# Fitting a minibinder to the Mini-circle protein

The binder covered a patch of the Mini-circle protein made largely of loops. One loop presented tryptophan and histidine rings followed by a glycine-rich stretch, another carried an arginine and acidic aspartates, and nearby helices added hydrogen-bonding groups.

Target sequence: MALSDVEPRLDSADPARQLVAYLDYYRATVARKTAGLTDDELRTSRLPSGWTPLGLLSHLVHMEQRWFVWGFLAERVDEPWGDHAGGTDDGRWVEPDGVTAADLVARLHAGGERTTAILTSVPLETRGAVGGRFDADAGPPPTLAWIGFHVLQEYARHAGHLDIARELADGSTGE

Starting binder, 74 residues: PYDYDDSDFVSVYQRLLNRGVDLDNGEVDFDDFEATFRKYIADKGLPPPESYRAAYDKFQRMLRSGYLRRLVFG

The predicted pose of the binder on its target:
Amino acid sequence: MALSDVEPRLDSADPARQLVAYLDYYRATVARKTAGLTDDELRTSRLPSGWTPLGLLSHLVHMEQRWFVWGFLAERVDEPWGDHAGGTDDGRWVEPDGVTAADLVARLHAGGERTTAILTSVPLETRGAVGGRFDADAGPPPTLAWIGFHVLQEYARHAGHLDIARELADGSTGE
Amino acid sequence: PYDYDDSDFVSVYQRLLNRGVDLDNGEVDFDDFEATFRKYIADKGLPPPESYRAAYDKFQRMLRSGYLRRLVFG
């Protein structure tokens, strides 16, 4: 029996709680959509642009971490663009050898715990710290609200991409 | 020689935007790059490059390809 995606309850007007709930919802969606595929299926691109489901998952892990941890908190992170091939990449996401979907899903949830801690303890109008992703001489960093919605739209768009890739891989559907 | 990384060039990109330099067409003037890069490396206490023209050529290639935009906004 396929589990349906259940949207968060709308019993709070608090935008930070709504952001947390929808981000949790999409992390679960992305984890579910990659579950049950073989490593070969996860590493196979079904698009002319060359991205793979595993690469997309790697992108979401790195993207969330570099916006909240390295960005908003200005905390040092290892390989903040580890989903990119480097200098002259072709726009395709990559992952290191030996990385599994289970590894990336665990990192996705750990990153989500960091994001939730930030969103539940800091007002949304607070600007990000300088000295990590945001340079001190680059003008004011974005607000937590902007970062939250940017990360949410990344998840929503890429969940749709993953829906298509999963259907192409084994015919599975469902939102 | 010191090997500037992607985060160095992302910071330079951000500083150029803050100065009002239009980067949308994938081009930057050498004088704008050099002025911004010199201030960046001084602020960070980094050693200067062996060639500012070579650093510019690398930045310009990354800018032209869209790679820097993907890093800054992705």
């Amino acid at each position: 029996m396929a589990l349906s995606d259940v949207e968060p309850r709308l019993d709070s007007a608090d935008p930070a709680r709504q952001l947390v709930a929808y981000l949790d919802y999409y992390r679960a969606t992305v984890a579910r959509k990659t579950a049950g595929l073989t490593d070969d299926e996860l590493r196979t691109s079904r698009l002319p642009s060359g991205w793979t489901p595993l690469g997309l998952l790697s992108h979401l892990v790195h993207m969330e971490q570099r916006w909240f941890v390295w960005g908003f908190l200005a905390e040092r992170v290892d390989e903040p663009w580890g989903d990119h091939a480097g200098g002259t990449d072709d726009g395709r996401w990559v992952e290191p050898d030996g990385v599994t979907a289970a590894d990336l899903v665990a990192r996705l949830h750990a990153g989500g715990e960091r994001t939730t801690a930030i969103l539940t303890s800091v007002p949304l109008e607070t600007r990000g710290a300088v000295g990590g992703r945001f340079d001190a001489d680059a003008g004011p960093p974005p607000t937590l609200a902007w970062i939250g919605f940017h990360v949410l739209q990344e998840y929503a768009r890429h969940a749709g991409h993953l829906d298509i890739a999963r259907e192409l891989a084994d015919g599975s559907t469902g939102e | 020689p010191y090997d500037y990384d992607d985060s160095d060039f992302v910071s330079v990109y951000q500083r150029l935007l803050n100065r009002g330099v239009d980067l949308d067409n994938g081009e930057v003037d050498f004088d704008d790059f050099e002025a911004t890069f010199r201030k960046y490396i001084a602020d960070k206490g980094l050693p200067p490059p062996e060639s500012y023209r070579a650093a510019y050529d690398k930045f310009q290639r990354m800018l032209r390809s869209g790679y820097l935009r993907r890093l800054v906004f992705g």

At the start, the binder's first helix lay against target Trp81 and reached target Asp135 and Asp137. Its fourth helix also touched Trp81, while the backbone of its last residues hydrogen-bonded to target Arg66, Trp67, Arg133 and His150. All structures and binding outcomes here were predicted by a model rather than measured.

Every change was made to the binder, starting from the best design so far, called the current lead.

## 1. p.Val10Leu/p.Arg15Gln

Relative to the starting design, p.Val10Leu/p.Arg15Gln made the predicted interaction far weaker. Binder Val10 had rested against target Trp81, and binder Arg15 had formed salt bridges with target Asp135 and Asp137. Neutral glutamine cannot form those bridges, a plausible cost, but the variant could not be placed reliably.

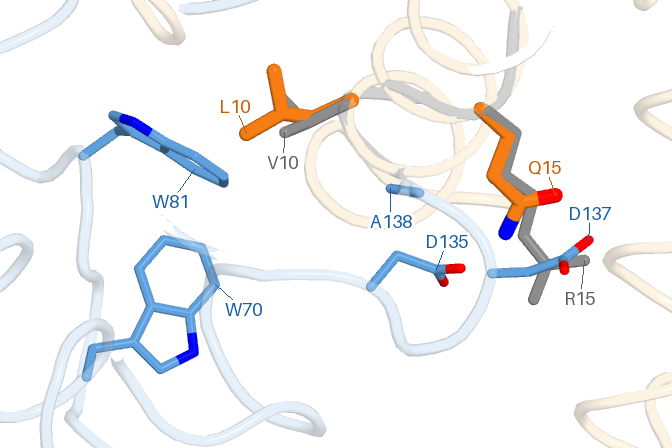
p.Val10Leu/p.Arg15Gln laid onto the starting pose, with old side chains gray, new ones orange, and target residues including Trp81, Asp135 and Asp137 blue. Here and below, any dashes link polar atoms that lie close in one sampled model; the text counts only contacts that most of the models share.

## 2. p.Asp6Ile/p.Leu71Trp

Between the starting design and p.Asp6Ile/p.Leu71Trp, the better predicted binder was the starting design, by far. Both original residues had touched target Trp81, with binder Leu71 also meeting target His84. Tryptophan may have been too bulky there, though no dependable pose emerged to confirm it.

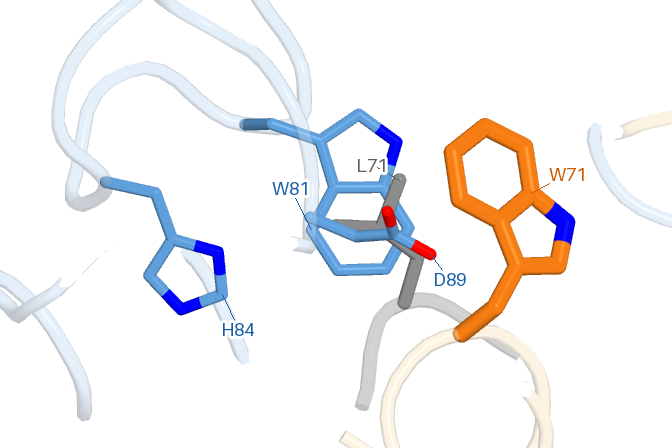
p.Leu71Trp beside target Trp81, His84 and Asp89.

## 3. p.Phe73Asn/p.Gly74Ser

Against this target, p.Phe73Asn/p.Gly74Ser made for a better predicted binder and became the current lead. Both positions kept their backbone hydrogen bonds, and the new serine hydroxyl added bonds to target Arg66 and His84. Elsewhere, binder Tyr67 gained a bond to the backbone of target Gly86, while binder Gln14 lost its bonds to the target backbone. The hydroxyl is an appealing explanation, but neither change was tested alone.

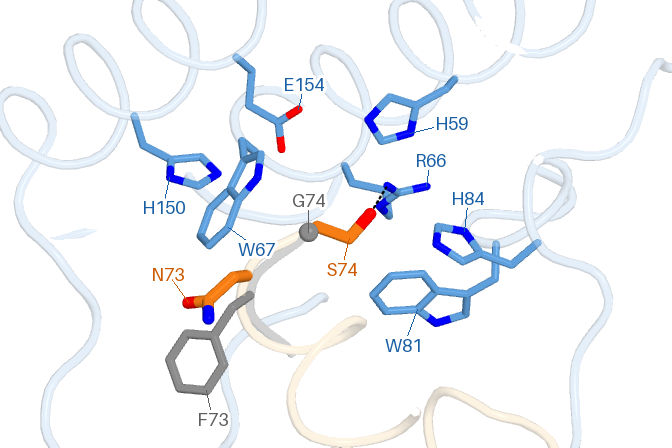
p.Phe73Asn/p.Gly74Ser among target Arg66, Trp67, His84 and His150.

## 4. p.Lys39Arg/p.Tyr67Phe

The computed outcome of p.Lys39Arg/p.Tyr67Phe was a less stable complex. Although still positive, binder Arg39 did not keep lysine's salt bridge to target Asp137. Binder Phe67, lacking tyrosine's hydroxyl, lost the bond to target Gly86 and contact with target His84 and Asp89. Either position could have been responsible.

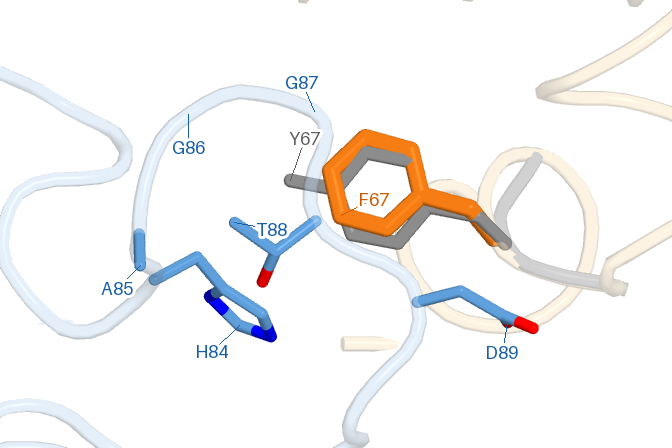
p.Tyr67Phe along the target loop from His84 to Asp89.

## 5. p.Ser7Ala/p.Arg15Asn

According to the model, p.Ser7Ala/p.Arg15Asn likely diminished binding sharply. Binder Ala7 still touched target Trp70 but lost serine's hydrogen bond to target Trp81. Binder Asn15 replaced the salt bridges with hydrogen bonds to target Asp135 and the Ala138 backbone, perhaps a poor exchange beside such an acidic loop.

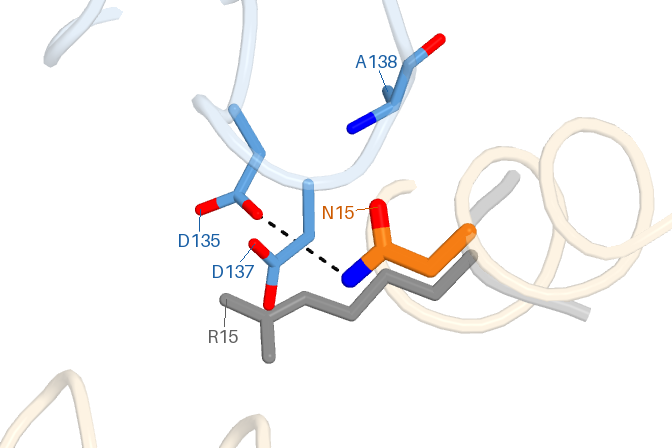
p.Arg15Asn beside target Asp135, Asp137 and Ala138.

## 6. p.Arg15Asp/p.Lys44His

In the p.Arg15Asp/p.Lys44His variant, the binder's predicted hold was far weaker, and its placement was uncertain. Binder Lys44 had only grazed target Asp135. Aspartate at binder position 15 put a negative charge where arginine had paired with the target's aspartates, probably turning attraction into repulsion.

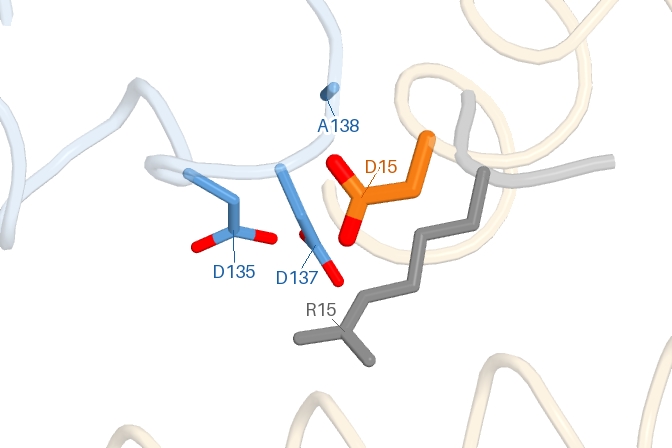
p.Arg15Asp with target Asp135, Asp137 and Ala138.

## 7. p.Ile41Val/p.Tyr67Arg

Compared with the current lead, p.Ile41Val/p.Tyr67Arg strengthened the modelled interaction, and both changes were carried forward. Binder position 41 had no lasting target contact before or after. Binder Arg67 lay against target Gly87 and hydrogen-bonded to the backbone of target His84 and Thr88, suggesting that a long, flexible donor suited this loop. Binder Arg15 also gained contact with target Ala138, although binder Arg70 lost its salt bridge to target Asp89.

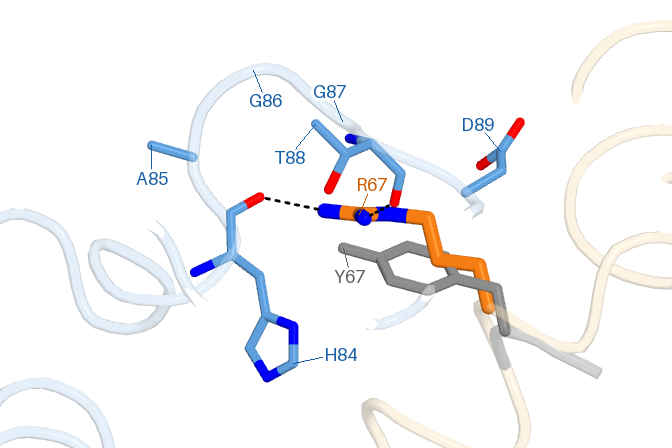
p.Tyr67Arg near target His84, Gly87 and Thr88.

## 8. p.Leu71Tyr/p.Asn73Ala

Of the current lead and p.Leu71Tyr/p.Asn73Ala, the lead was predicted to bind far better. Both changed positions kept their contacts, but binder Asp6 lost its packing against target Trp81, and binder Ser7 its hydrogen bond to that residue. The larger tyrosine may have disturbed how the first helix sat.

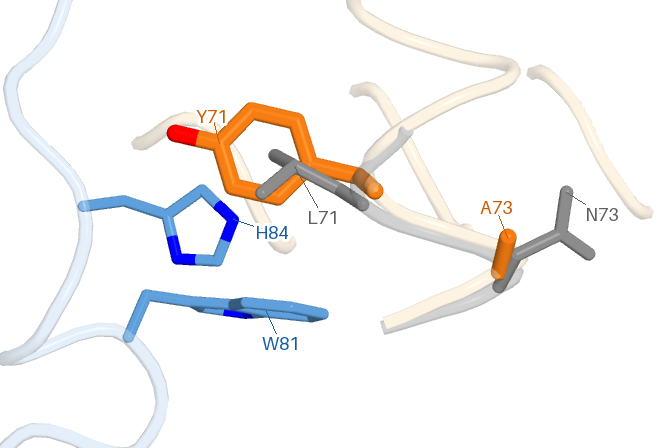
p.Leu71Tyr/p.Asn73Ala with target Trp81 and His84.

## 9. p.Arg15Trp/p.Arg19Lys

The pair p.Arg15Trp/p.Arg19Lys made for a worse binder in the prediction. Binder Trp15 covered the same target residues as arginine and hydrogen-bonded to target Asp135, but formed no salt bridges. Binder position 19 made no consistent contact either way. Packing apparently could not replace charge.

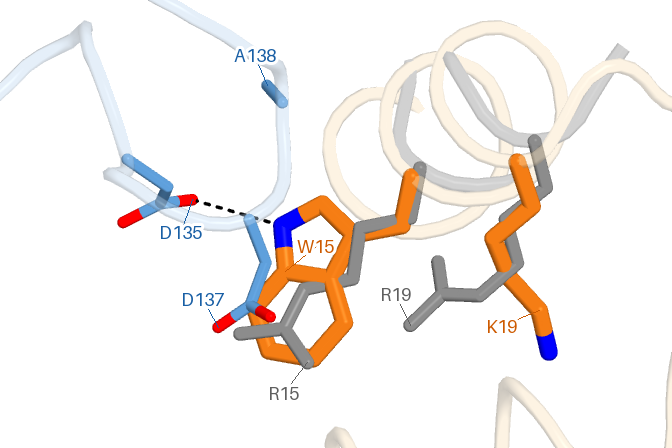
p.Arg15Trp/p.Arg19Lys with target Asp135, Asp137 and Ala138.

## 10. p.Arg15Tyr/p.Ser65Asp

As modelled, p.Arg15Tyr/p.Ser65Asp greatly destabilized the complex. Binder Tyr15 preserved the packing but gave up the salt bridges. Binder Ser65 had touched target Asp89, and the aspartate replacing it did not, possibly because like charges repel.

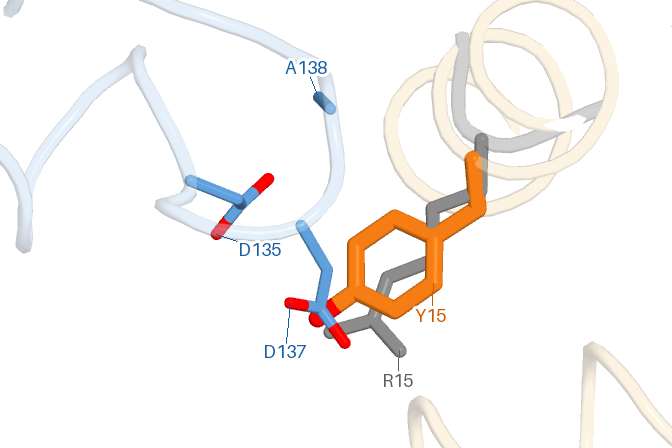
p.Arg15Tyr beside target Asp135, Asp137 and Ala138.

## 11. p.Arg19Lys/p.Val72Glu

The model indicated that p.Arg19Lys/p.Val72Glu likely reduced binding. Binder Lys19 made no lasting contact, and binder Glu72 kept the backbone bond to target Arg133. Binder Arg67 slipped off target Gly87, but the contacts offered no clear explanation.

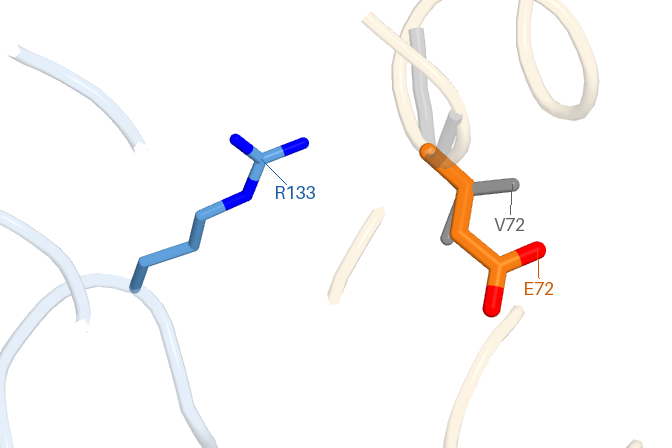
p.Val72Glu next to target Arg133.

## 12. p.Leu71Arg/p.Val72Tyr

With p.Leu71Arg/p.Val72Tyr, the binder's computed grip was much weaker. Both positions retained their partners, and binder Gln14 regained its bonds to the target backbone. However, binder Asp6 left target Trp81, binder Arg15 left target Ala138, and binder Arg67 lost its bond to target His84. The bigger side chains may have shifted the overall fit.

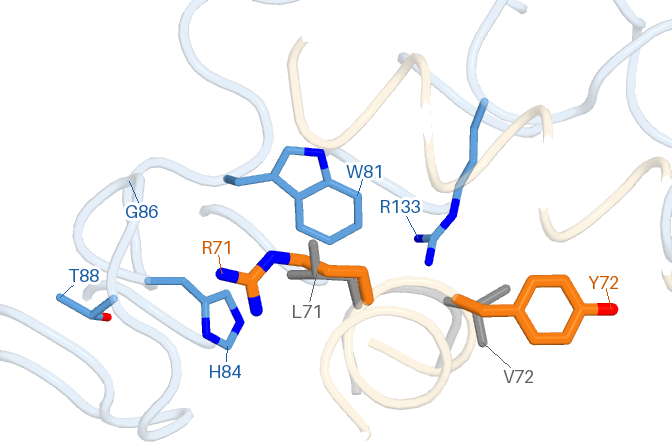
p.Leu71Arg/p.Val72Tyr among target Trp81, His84 and Arg133.

## 13. p.Ser7Glu/p.Asn73Phe

Relative to the current lead, p.Ser7Glu/p.Asn73Phe left the predicted interaction far weaker, with no trustworthy pose. Phenylalanine had been accommodated at binder position 73 in the starting design, so suspicion fell more on glutamate, a long, charged replacement for a serine tucked against target Trp70 and Trp81.

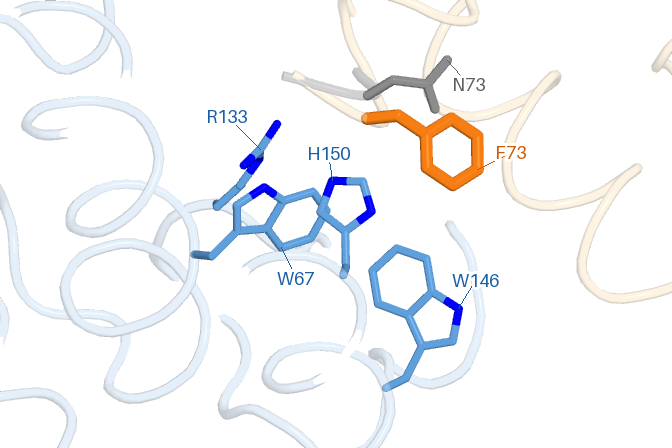
p.Asn73Phe near target Trp67, Arg133, Trp146 and His150.

## 14. p.Arg19Tyr/p.Ser74Asn

Between p.Arg19Tyr/p.Ser74Asn and the current lead, the lead was the better predicted binder. Binder Tyr19 gained a hydrogen bond to target Asp137. Binder Asn74 reached target His59 and Trp67, but lost serine's side-chain bonds to target Arg66 and His84 and the backbone bond to target Arg133. Those losses plausibly outweighed the gains.

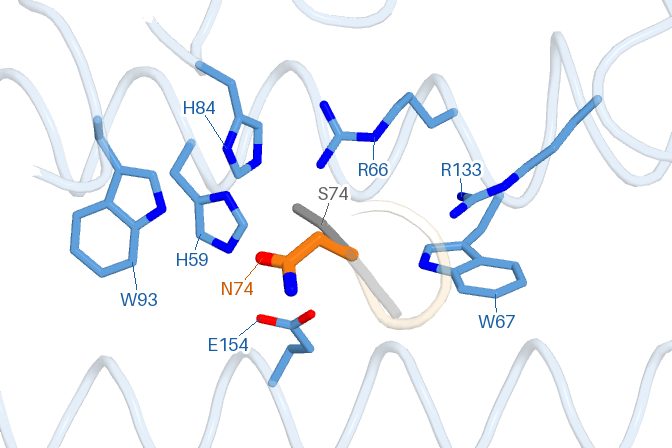
p.Ser74Asn among target His59, Arg66, Trp67, His84 and Arg133.

## 15. p.Ser7Thr/p.Ser11Thr

Against the target, p.Ser7Thr/p.Ser11Thr made for a better modelled binder and became the current lead. Binder Thr7 kept the contact with target Trp70 and the hydrogen bond to target Trp81. Binder Thr11 settled against target Asp135, which serine had only brushed. Threonine keeps the hydroxyl and adds a methyl group, which may have tightened the fit.

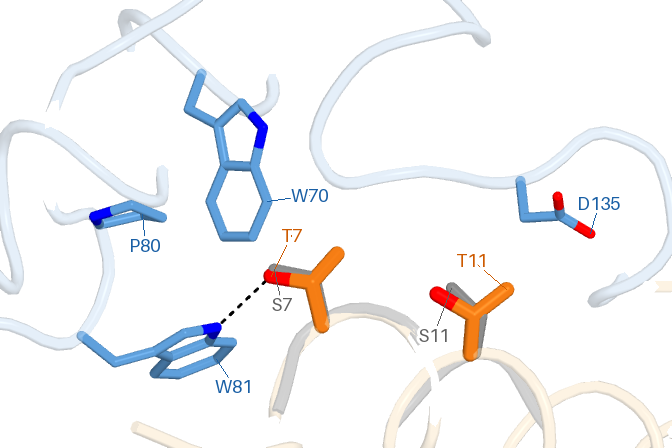
p.Ser7Thr/p.Ser11Thr with target Trp70, Pro80, Trp81 and Asp135.

## 16. p.Asp6Glu/p.Arg67Met

The predicted effect of p.Asp6Glu/p.Arg67Met was to destabilize the complex. Binder Glu6 stayed against target Trp81 and added a bond to the backbone of target Gly87. Binder Met67 touched Gly87 just as arginine had, while binder Arg70 lost contact with target Gly91. These contacts explained little, though both changes made the binder more negative near an acidic loop.

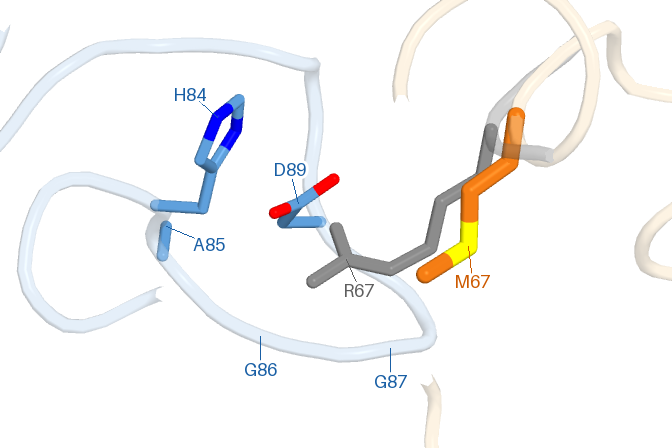
p.Arg67Met beside target His84, Gly87 and Asp89.

## The final design

The best design was variant 15, predicted to bind far better than the start. It carried p.Ser7Thr/p.Ser11Thr/p.Ile41Val/p.Tyr67Arg/p.Phe73Asn/p.Gly74Ser.

Final sequence: PYDYDDTDFVTVYQRLLNRGVDLDNGEVDFDDFEATFRKYVADKGLPPPESYRAAYDKFQRMLRSGRLRRLVNS

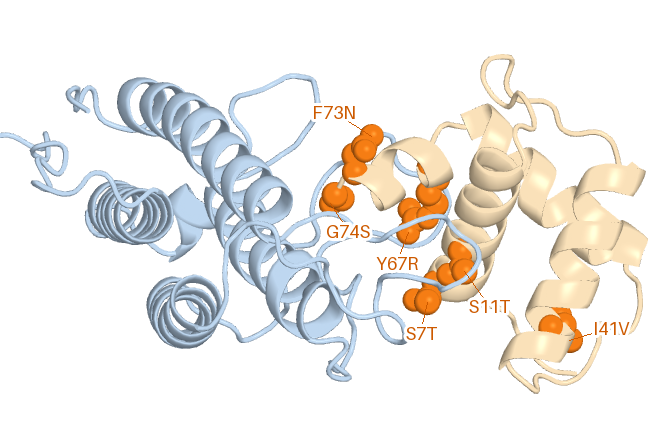
The final complex, with the target pale blue, the binder pale orange and side chains that differ from the start as orange spheres.

## What this target wants

Because changes came in pairs, preferences at single positions remain inferences. The predictions favored positive charge facing target Asp135 and Asp137, supplied by binder Arg15 with support from Lys39 and Lys44. Around target Trp81, they favored a modest hydrophobic side chain at binder position 71, as in leucine, and a small hydroxyl-bearing one at position 7, with threonines at 7 and 11 doing best together.

At the binder's tail, the predictions favored backbone hydrogen bonds from positions 71 to 74, plus a serine at 74 reaching target Arg66 and His84. Arginine at binder position 67 appeared to suit the glycine-rich loop.

The binder changes to avoid, on these predictions, were neutral or acidic replacements for Arg15, larger side chains at 71, loss of the hydroxyl at 7 or 74, and new acidic residues at 7, 65 or 72.